The binder covered a face of β-strands on a DUF4279 domain-containing protein from Streptomyces, where aromatic and small side chains lay within a rim of polar and charged ones. It was a nanobody of 117 residues, and it reached this surface with its three CDR loops and part of its framework.

Target sequence: MSENGEKRQWVLTQVSLVVKGADLRPAEITSFLGVEPTGVREPGPSRWSRPDEVDGEWGVDCGSDVSRDFHERLDTILSTAESKRAELVRLAEQGYEVIVGIYGFAGNDCSLTLHPEELRRLALLGFPLRVAANMNER

Starting binder: EVQLVESGGGLVQPGRSLTLSCAASGFSVEGAMMGWYRQAPGKQRELVAAITGSRTWYADSVKGRFTISRDNAKNSIYLQMNSLRPEDTALYYCAAVTRLPGFRAYWGQGTQVTVSS

The predicted pose of the binder on its target:
């Protein structure tokens, strides 16, 4: 964004740790991880889901604090996942999907930068990074 | 099924105001990042305004003139456009990025805004 060549970040970003599964009971995930979620979905059909989207979901994101930038949000979620890595690995072994997610809006000429240290942390965690955005397109 | 349906577009004179609406179905706007893009013919689609929780963002070209808002009870977002200029003429799209369900990006079909004397 600035004249010194710094790239603009995505406009609004959120980072989350998510656990999904067909029989996932969110209260059990909360108990097992000892982490309060910021959003949950009970398994089974609901008015908000497609007929084939029946998985339960448990997730924690970094909240809405406007003072925290993307890298601080990512650090928060990575630290949470690192502190519970053994538990998360066990959930993945039981068939749950464990995901670190980044989602947001990309404006014109924006980029999303992941620093080498952040990439190393993601790789050591061993869970997929999922990125979803609305972005400019022709 | 997820749908975003825009309404409120039209032909207006410069300096006037217009309110766009976007009704969402198939997901909750409360849990989503929502926004408005616009695209003039032959130009790149550009983000105009966005909202998630209490955070908002506006493009410099509209800051101070446009306001995005969310009504969770109506599962809708709005774009109040004041002091409209000819350069605001575009097809305006409602957009969403959701974590629940499934980290998906969605677009509406668009509503035309034309600012002309």
């Amino acid at each position: 964004m600035s004249e010194n060549g710094e790239k603009r970040q995505w406009v609004l970003t959120q980072v989350s740790l998510v656990v999904k599964g067909a029989d996932l009971r969110p209260a059990e995930i909360t108990s097992f991880l000892g982490v309060e979620p910021t959003g949950v979905r009970e398994p089974g059909p609901s008015r908000w889901s497609r007929p084939d989207e029946v998985d339960g979901e448990w997730g924690v994101d970094c909240g809405s604090d406007v003072s925290r930038d993307f890298h601080e949000r990512l650090d928060t979620i990575l630290s949470t996942a690192e502190s519970k890595r053994a538990e998360l690995v066990r959930l993945a072994e039981q068939g749950y999907e464990v995901i670190v997610g980044i989602y947001g809006f990309a404006g014109n000429d924006c980029s999303l930068t992941l620093h080498p240290e952040e990439l190393r942390r993601l790789a050591l965690l061993g869970f997929p990074l999922r990125v979803a955005a609305n972005m400019n397109e022709r | 099924e997820v749908q975003l349906v825009e309404s409120g577009g039209g032909l207006v004179q410069p300096g006037r105001s217009l309110t766009l609406s976007c009704a969402a179905s198939g997901f909750s706007v409360e849990g989503a990042m929502m926004g408005w893009y616009r695209q003039a013919p032959g130009k790149q689609r550009e983000l105009v305004a966005a909202i998630t929780g209490s955070r908002t963002w506006y493009a410099d070209s509209v800051k101070g003139r446009f306001t995005i808002s969310r009504d969770n009870a109506k599962n809708s977002i709005y774009l109040q456009m004041n002091s409209l200029r000819p350069e605001d003429t575009a097809l305006y799209y409602c957009a969403a990025v959701t974590r629940l369900p499934g980290f998906r990006a969605y677009w509406g079909q668009g509503t035309q805004v034309t600012v002309s004397s």

All structures and changes in binding here were computed, not measured. Numbering runs sequentially along each chain, without an antibody scheme. Each variant was made by editing the incumbent, the best binder up to that point.

## Variant 1: G26→L, I51→V, V97→D

Binder G26 and I51 only grazed the target, while V97 lay against target Y103, F105 and A132 to N134. With these edits, the complex was predicted to be far less stable. No reliable pose emerged. Burying a charge in a hydrophobic patch made D97 the main suspect, though it was not tested alone.

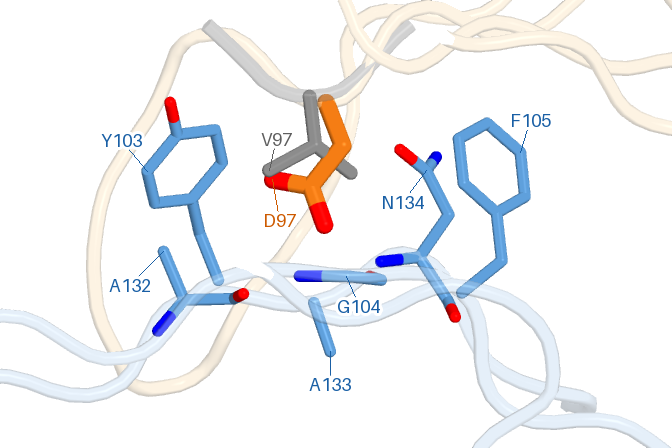
V97→D overlaid on the earlier pose near target Y103, F105 and N134, with the old side chain gray, the new orange and the target blue. Each close-up shows one of several predicted models, with close polar atoms joined by dashes; the text goes by what most predictions agree on, which may be fewer bonds.

## Variant 2: R55→S, R99→T, A105→Q

Binder R55 touched target L12, T13 and V66, R99 touched V18, G59 and Y103, and A105 touched N134. The variant was computed to be roughly affinity-neutral and was not kept. T99 retained only target Y103, while S55 and Q105 hydrogen-bonded to the target's backbone, so gains may have offset losses.

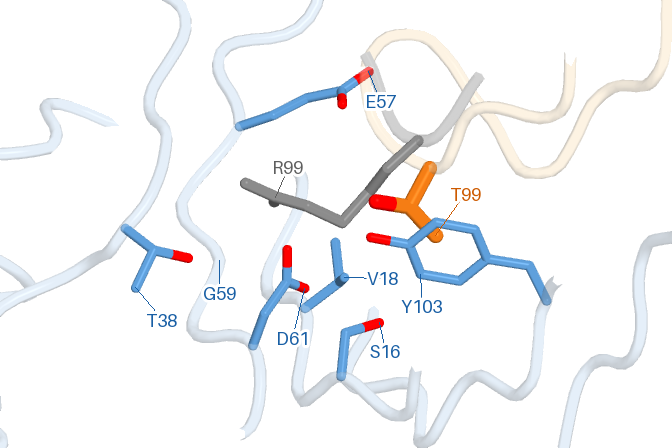
R99→T near target V18, G59 and Y103.

## Variant 3: M33→I, V97→I

Both old residues met target Y103 and F105, with M33 also reaching L12 to Q14, and V97 reaching A132 to N134. The predicted effect was stronger binding, and both edits were carried forward. I33 kept target L12, Y103 and F105, while I97 added G104. Isoleucine may have filled this hydrophobic patch more snugly, but neither edit could be credited alone.

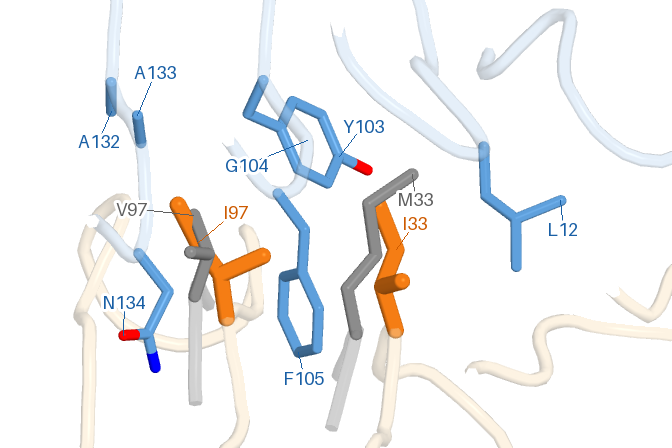
V97→I and M33→I near target L12, Y103, G104 and F105.

## Variant 4: G53→T, A96→V, F103→Y

Binder G53 had no stable contact, A96's backbone bonded to target N134, and F103 rested on target V18, G101, Y103, R130 and A132. Together the edits lowered modelled affinity. The new tyrosine bonded to target S16 but left V18, V96 lost the backbone bond, and T53 merely brushed S64. Either loss could have mattered.

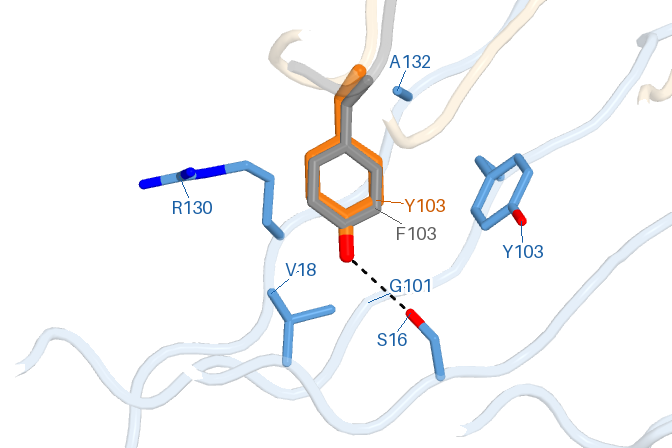
Binder F103→Y near target S16, V18 and Y103.

## Variant 5: F103→L

Here binder F103, whose ring spanned the target's strands from V18 to A132, was replaced alone. With leucine, the complex was expected to be less stable. L103 reached only target Y103, suggesting that this site needed the breadth of a nonpolar ring.

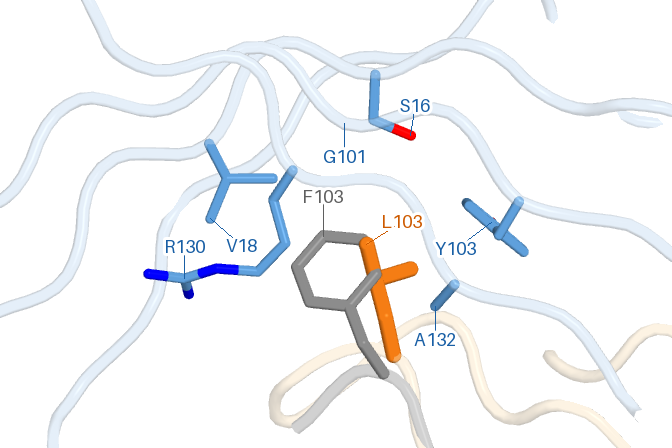
Binder F103→L near target V18, Y103 and R130.

## Variant 6: R99→T

In the incumbent, R99 lay along target V18, G59 and Y103 and formed salt bridges with E57 and D61. Threonine was an affinity-reducing change in the prediction. It touched only target Y103 and was probably too short for the rest. Variant 2 had tolerated this edit, but alongside others and in a binder lacking those salt bridges.

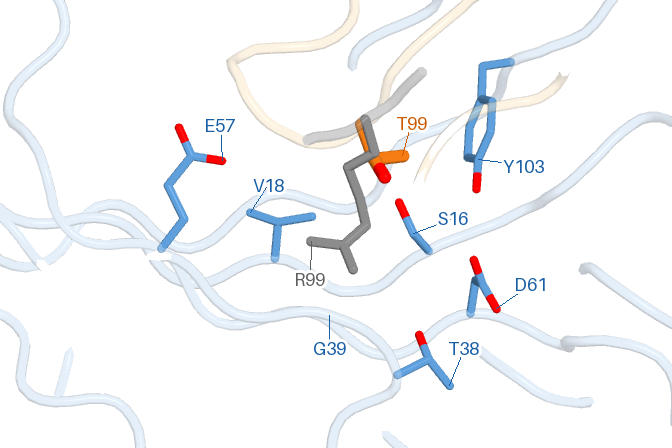
R99→T near target E57, D61 and Y103.

## Variant 7: I51→L

Binder I51 made only glancing contact with target L12. Predicted binding became neither clearly stronger nor weaker, and the incumbent stayed. Leucine was just as peripheral, which probably explained the indifference, although nearby binder R55 shifted toward target D65 and R68.

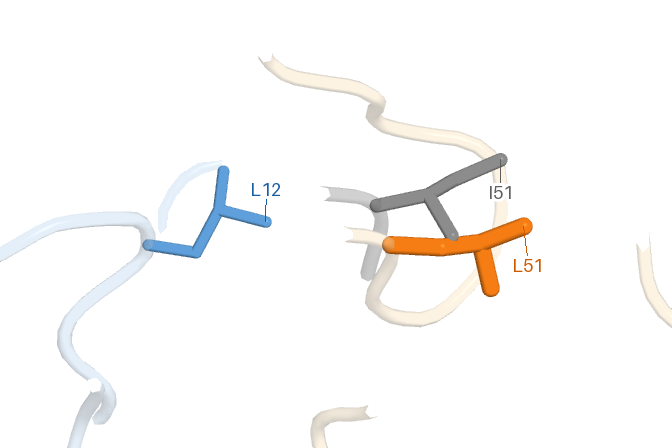
I51→L near target L12.

## Variant 8: A96→G, L100→V, Y106→N

Binder A96 and Y106 both made backbone hydrogen bonds to target N134, and L100 leaned on G39 and E57. These edits lowered computed affinity. Both bonds disappeared, and V100 scarcely reached target E57. Since side-chain changes disturbed backbone bonds, CDR3 may have lost some of its shape.

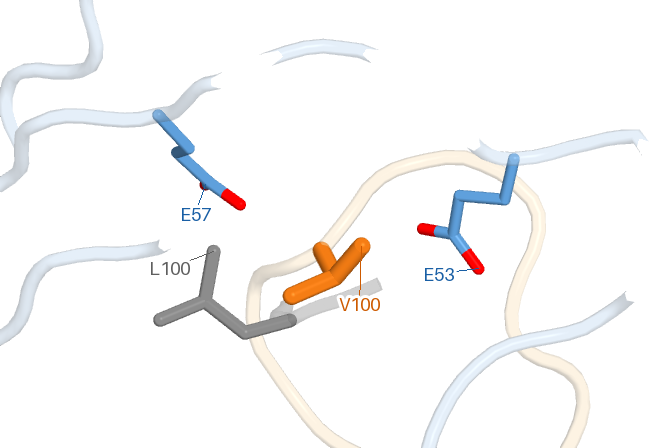
L100→V near target E53 and E57, with the old binder overlaid on the new pose.

## Variant 9: W57→P

Binder W57, in CDR2, covered target V11 and L12. With proline there, the modelled complex was less stable. P57 kept only V11, and binder R55 lost its bonds to the backbone of target L12 and T13. Proline probably both reduced the hydrophobic cover and distorted the loop.

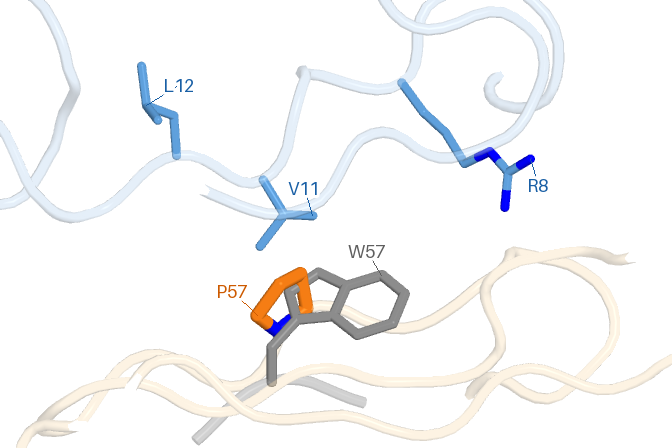
W57→P near target R8, V11 and L12.

## Variant 10: R99→W

This edit replaced the binder arginine that crossed target V18, G59 and Y103 and paired with E57 and D61. Binding was predicted to strengthen, and W99 joined the incumbent. It kept V18, G59 and Y103, added target S16, G39 and W58, and hydrogen-bonded to D61. A broad ring with a hydrogen-bond donor apparently suited this glycine-lined surface better than a charge did.

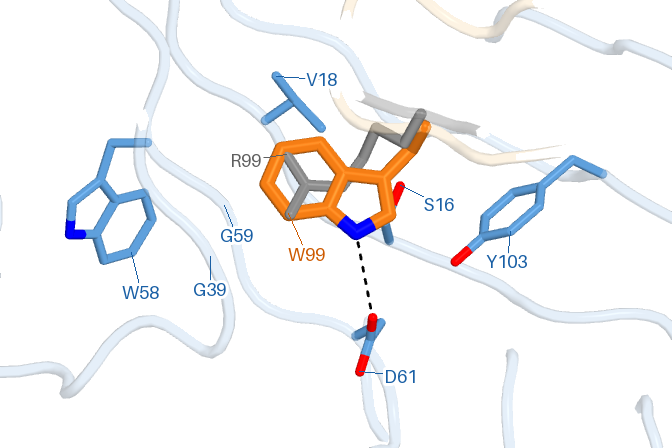
R99→W near target S16, V18, W58 and D61.

## Variant 11: W57→M, W99→M, A105→T

Binder W57 covered target V11 and L12, W99 sat between G39 and Y103, and A105 touched N134. The variant was modelled as affinity-reducing. M57 and T105 kept their partners, but M99 lost target G39, W58 and the hydrogen bond to D61. That pointed toward position 99 without isolating it.

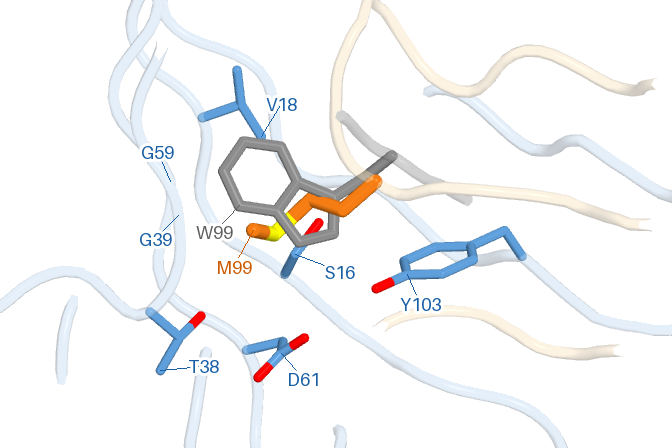
W99→M near target V18, G39 and D61.

## Variant 12: R55→L, A95→W, W99→V

Binder R55 contacted target N4, L12, V66 and R73, A95 skimmed F105 and N134, and W99 covered the strands around V18. The predicted result was a large drop in affinity, with no dependable pose to explain it. Valine may have left a gap, and W95 may have lacked room.

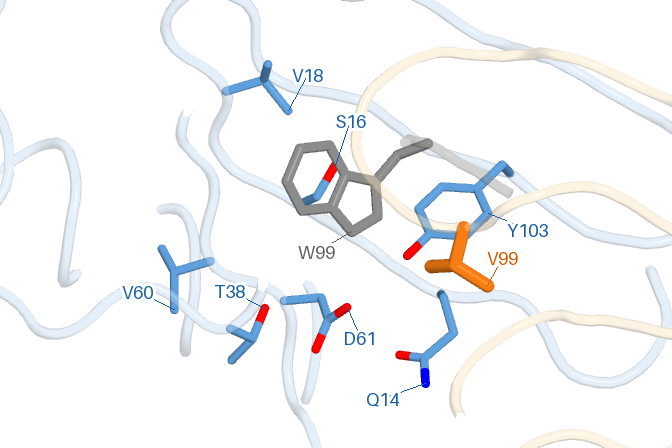
W99→V overlaid on the earlier pose near target V18, D61 and Y103.

## Variant 13: I51→W, R55→D, T98→V

Binder I51 and T98 lightly touched target L12 and Y103 respectively, while R55 sat by L12, V66 and the like-charged R73. Given these edits, the complex was computed to be much less stable. D55 formed salt bridges with target R68 and R73, yet binder I33 lost L12 and W99 lost its bond to D61. W51, still hardly touching the target, may have disturbed the binder's own packing.

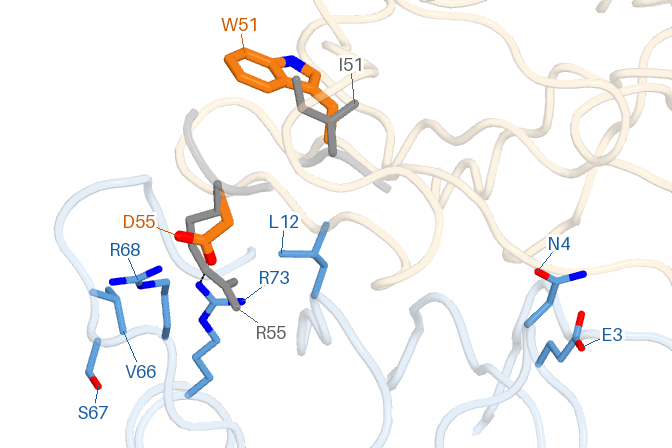
R55→D and I51→W near target L12, R68 and R73.

## Variant 14: A96→Y

Binder A96 held target N134 through its backbone. Tyrosine was predicted to be an affinity-reducing change. Y96 lost that bond and only brushed target F105, while binder I97 lost A132. As valine may have done earlier, the larger side chain probably displaced the base of CDR3.

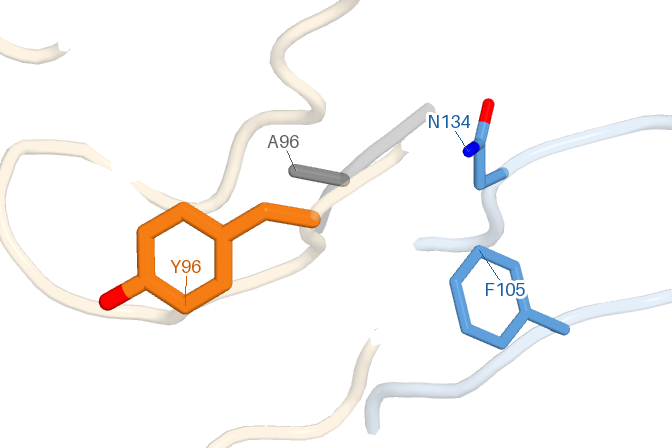
A96→Y near target F105 and N134.

## Variant 15: G26→N, R104→Y, Y106→W

Binder G26 grazed target W48, R104 lay against R50 and paired with E53, and Y106's backbone bonded to N134. The expected effect was much weaker binding. N26 added nothing, Y104 found no lasting partner, and W106 traded N134 for target W48. Losing both the salt bridge and the backbone bond was a plausible cause.

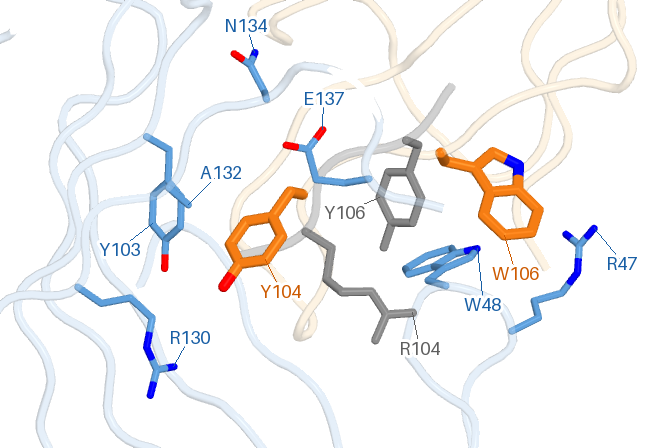
R104→Y and Y106→W near target W48, R130 and N134.

## Variant 16: G26→W, G31→R, R55→W

In CDR1, G26 hardly reached target W48 and G31 had no regular partner, while binder R55 remained near target L12, V66 and R73. The edits raised predicted affinity, and all three were kept. W26 lay against target R47 to S49, and R31 bonded to T38's backbone and formed a salt bridge with D61. W55 bonded to the backbone of target V66 and rested on S67 and R68. A wider footprint and less charge repulsion could both have helped.

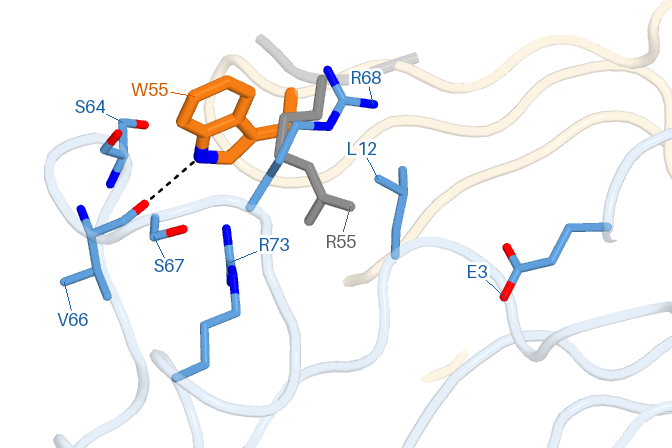
R55→W near target V66, S67, R68 and R73.

## Variant 17: A50→W, G102→K

Binder A50 touched target F105, and G102's backbone bonded to E57. With both enlarged, the predicted complex was far less stable. W50 added target L12 and K102 paired with E53, but binder W26, R31 and T52 lost packing against W48, T38 and L12 respectively. The added bulk may have pried other regions apart.

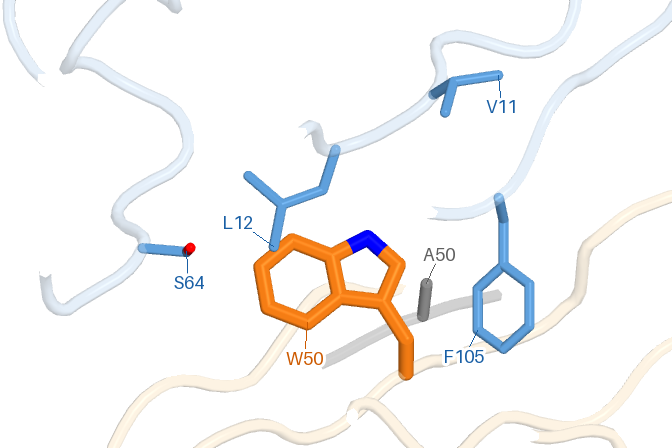
A50→W near target V11, L12 and F105.

## Variant 18: I33→N, A96→G, L100→Y

Binder I33 sat among target L12, Q14, Y103 and F105, A96 bonded to N134, and L100 touched G39, V40 and E57. This variant reduced computed affinity. N33 and Y100 bonded to the backbone of target L12 and V40 respectively, and G96 kept its bond. These contacts did not clearly explain the decline, though burying a polar asparagine may have been costly.

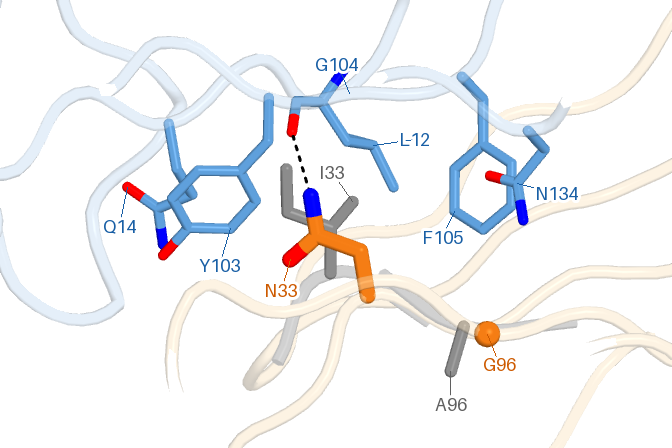
I33→N and A96→G near target L12, F105 and N134.

## What the target wanted

The best design was variant 16, predicted to bind far better than the start, with moderate confidence in its modelled interface. It carried G26→W, G31→R, M33→I, R55→W, V97→I and R99→W.

Final binder: EVQLVESGGGLVQPGRSLTLSCAASWFSVERAIMGWYRQAPGKQRELVAAITGSWTWYADSVKGRFTISRDNAKNSIYLQMNSLRPEDTALYYCAAITWLPGFRAYWGQGTQVTVSS

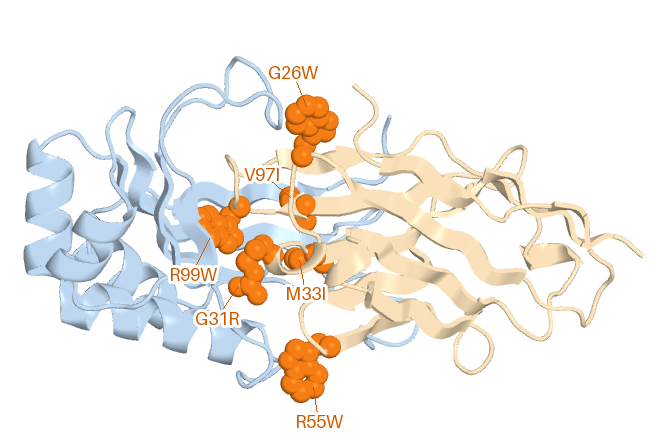
The final complex, with the target pale blue, the binder pale orange and side chains that differ from the start as orange spheres.

The predictions favored a hydrophobic center, with binder I33 and I97 over target Y103 and F105. Single edits gave the clearest preferences: tryptophan at binder 99 to cover the strands and bond to target D61, phenylalanine over leucine at 103, and tryptophan over proline at 57. Alanine at 96 was favored too, apparently helping the CDR3 backbone hold target N134. Around the rim, binder W26, R31 and W55 were favored as a group, and the best design retained R104 opposite target E53.

The predictions went against shortening binder 99 or 103 and enlarging 96. Combined edits also suggested avoiding polar or charged residues at 33 and 97, and tryptophan at 50, 51 or 95. New salt bridges did not rescue variants that lost packing elsewhere.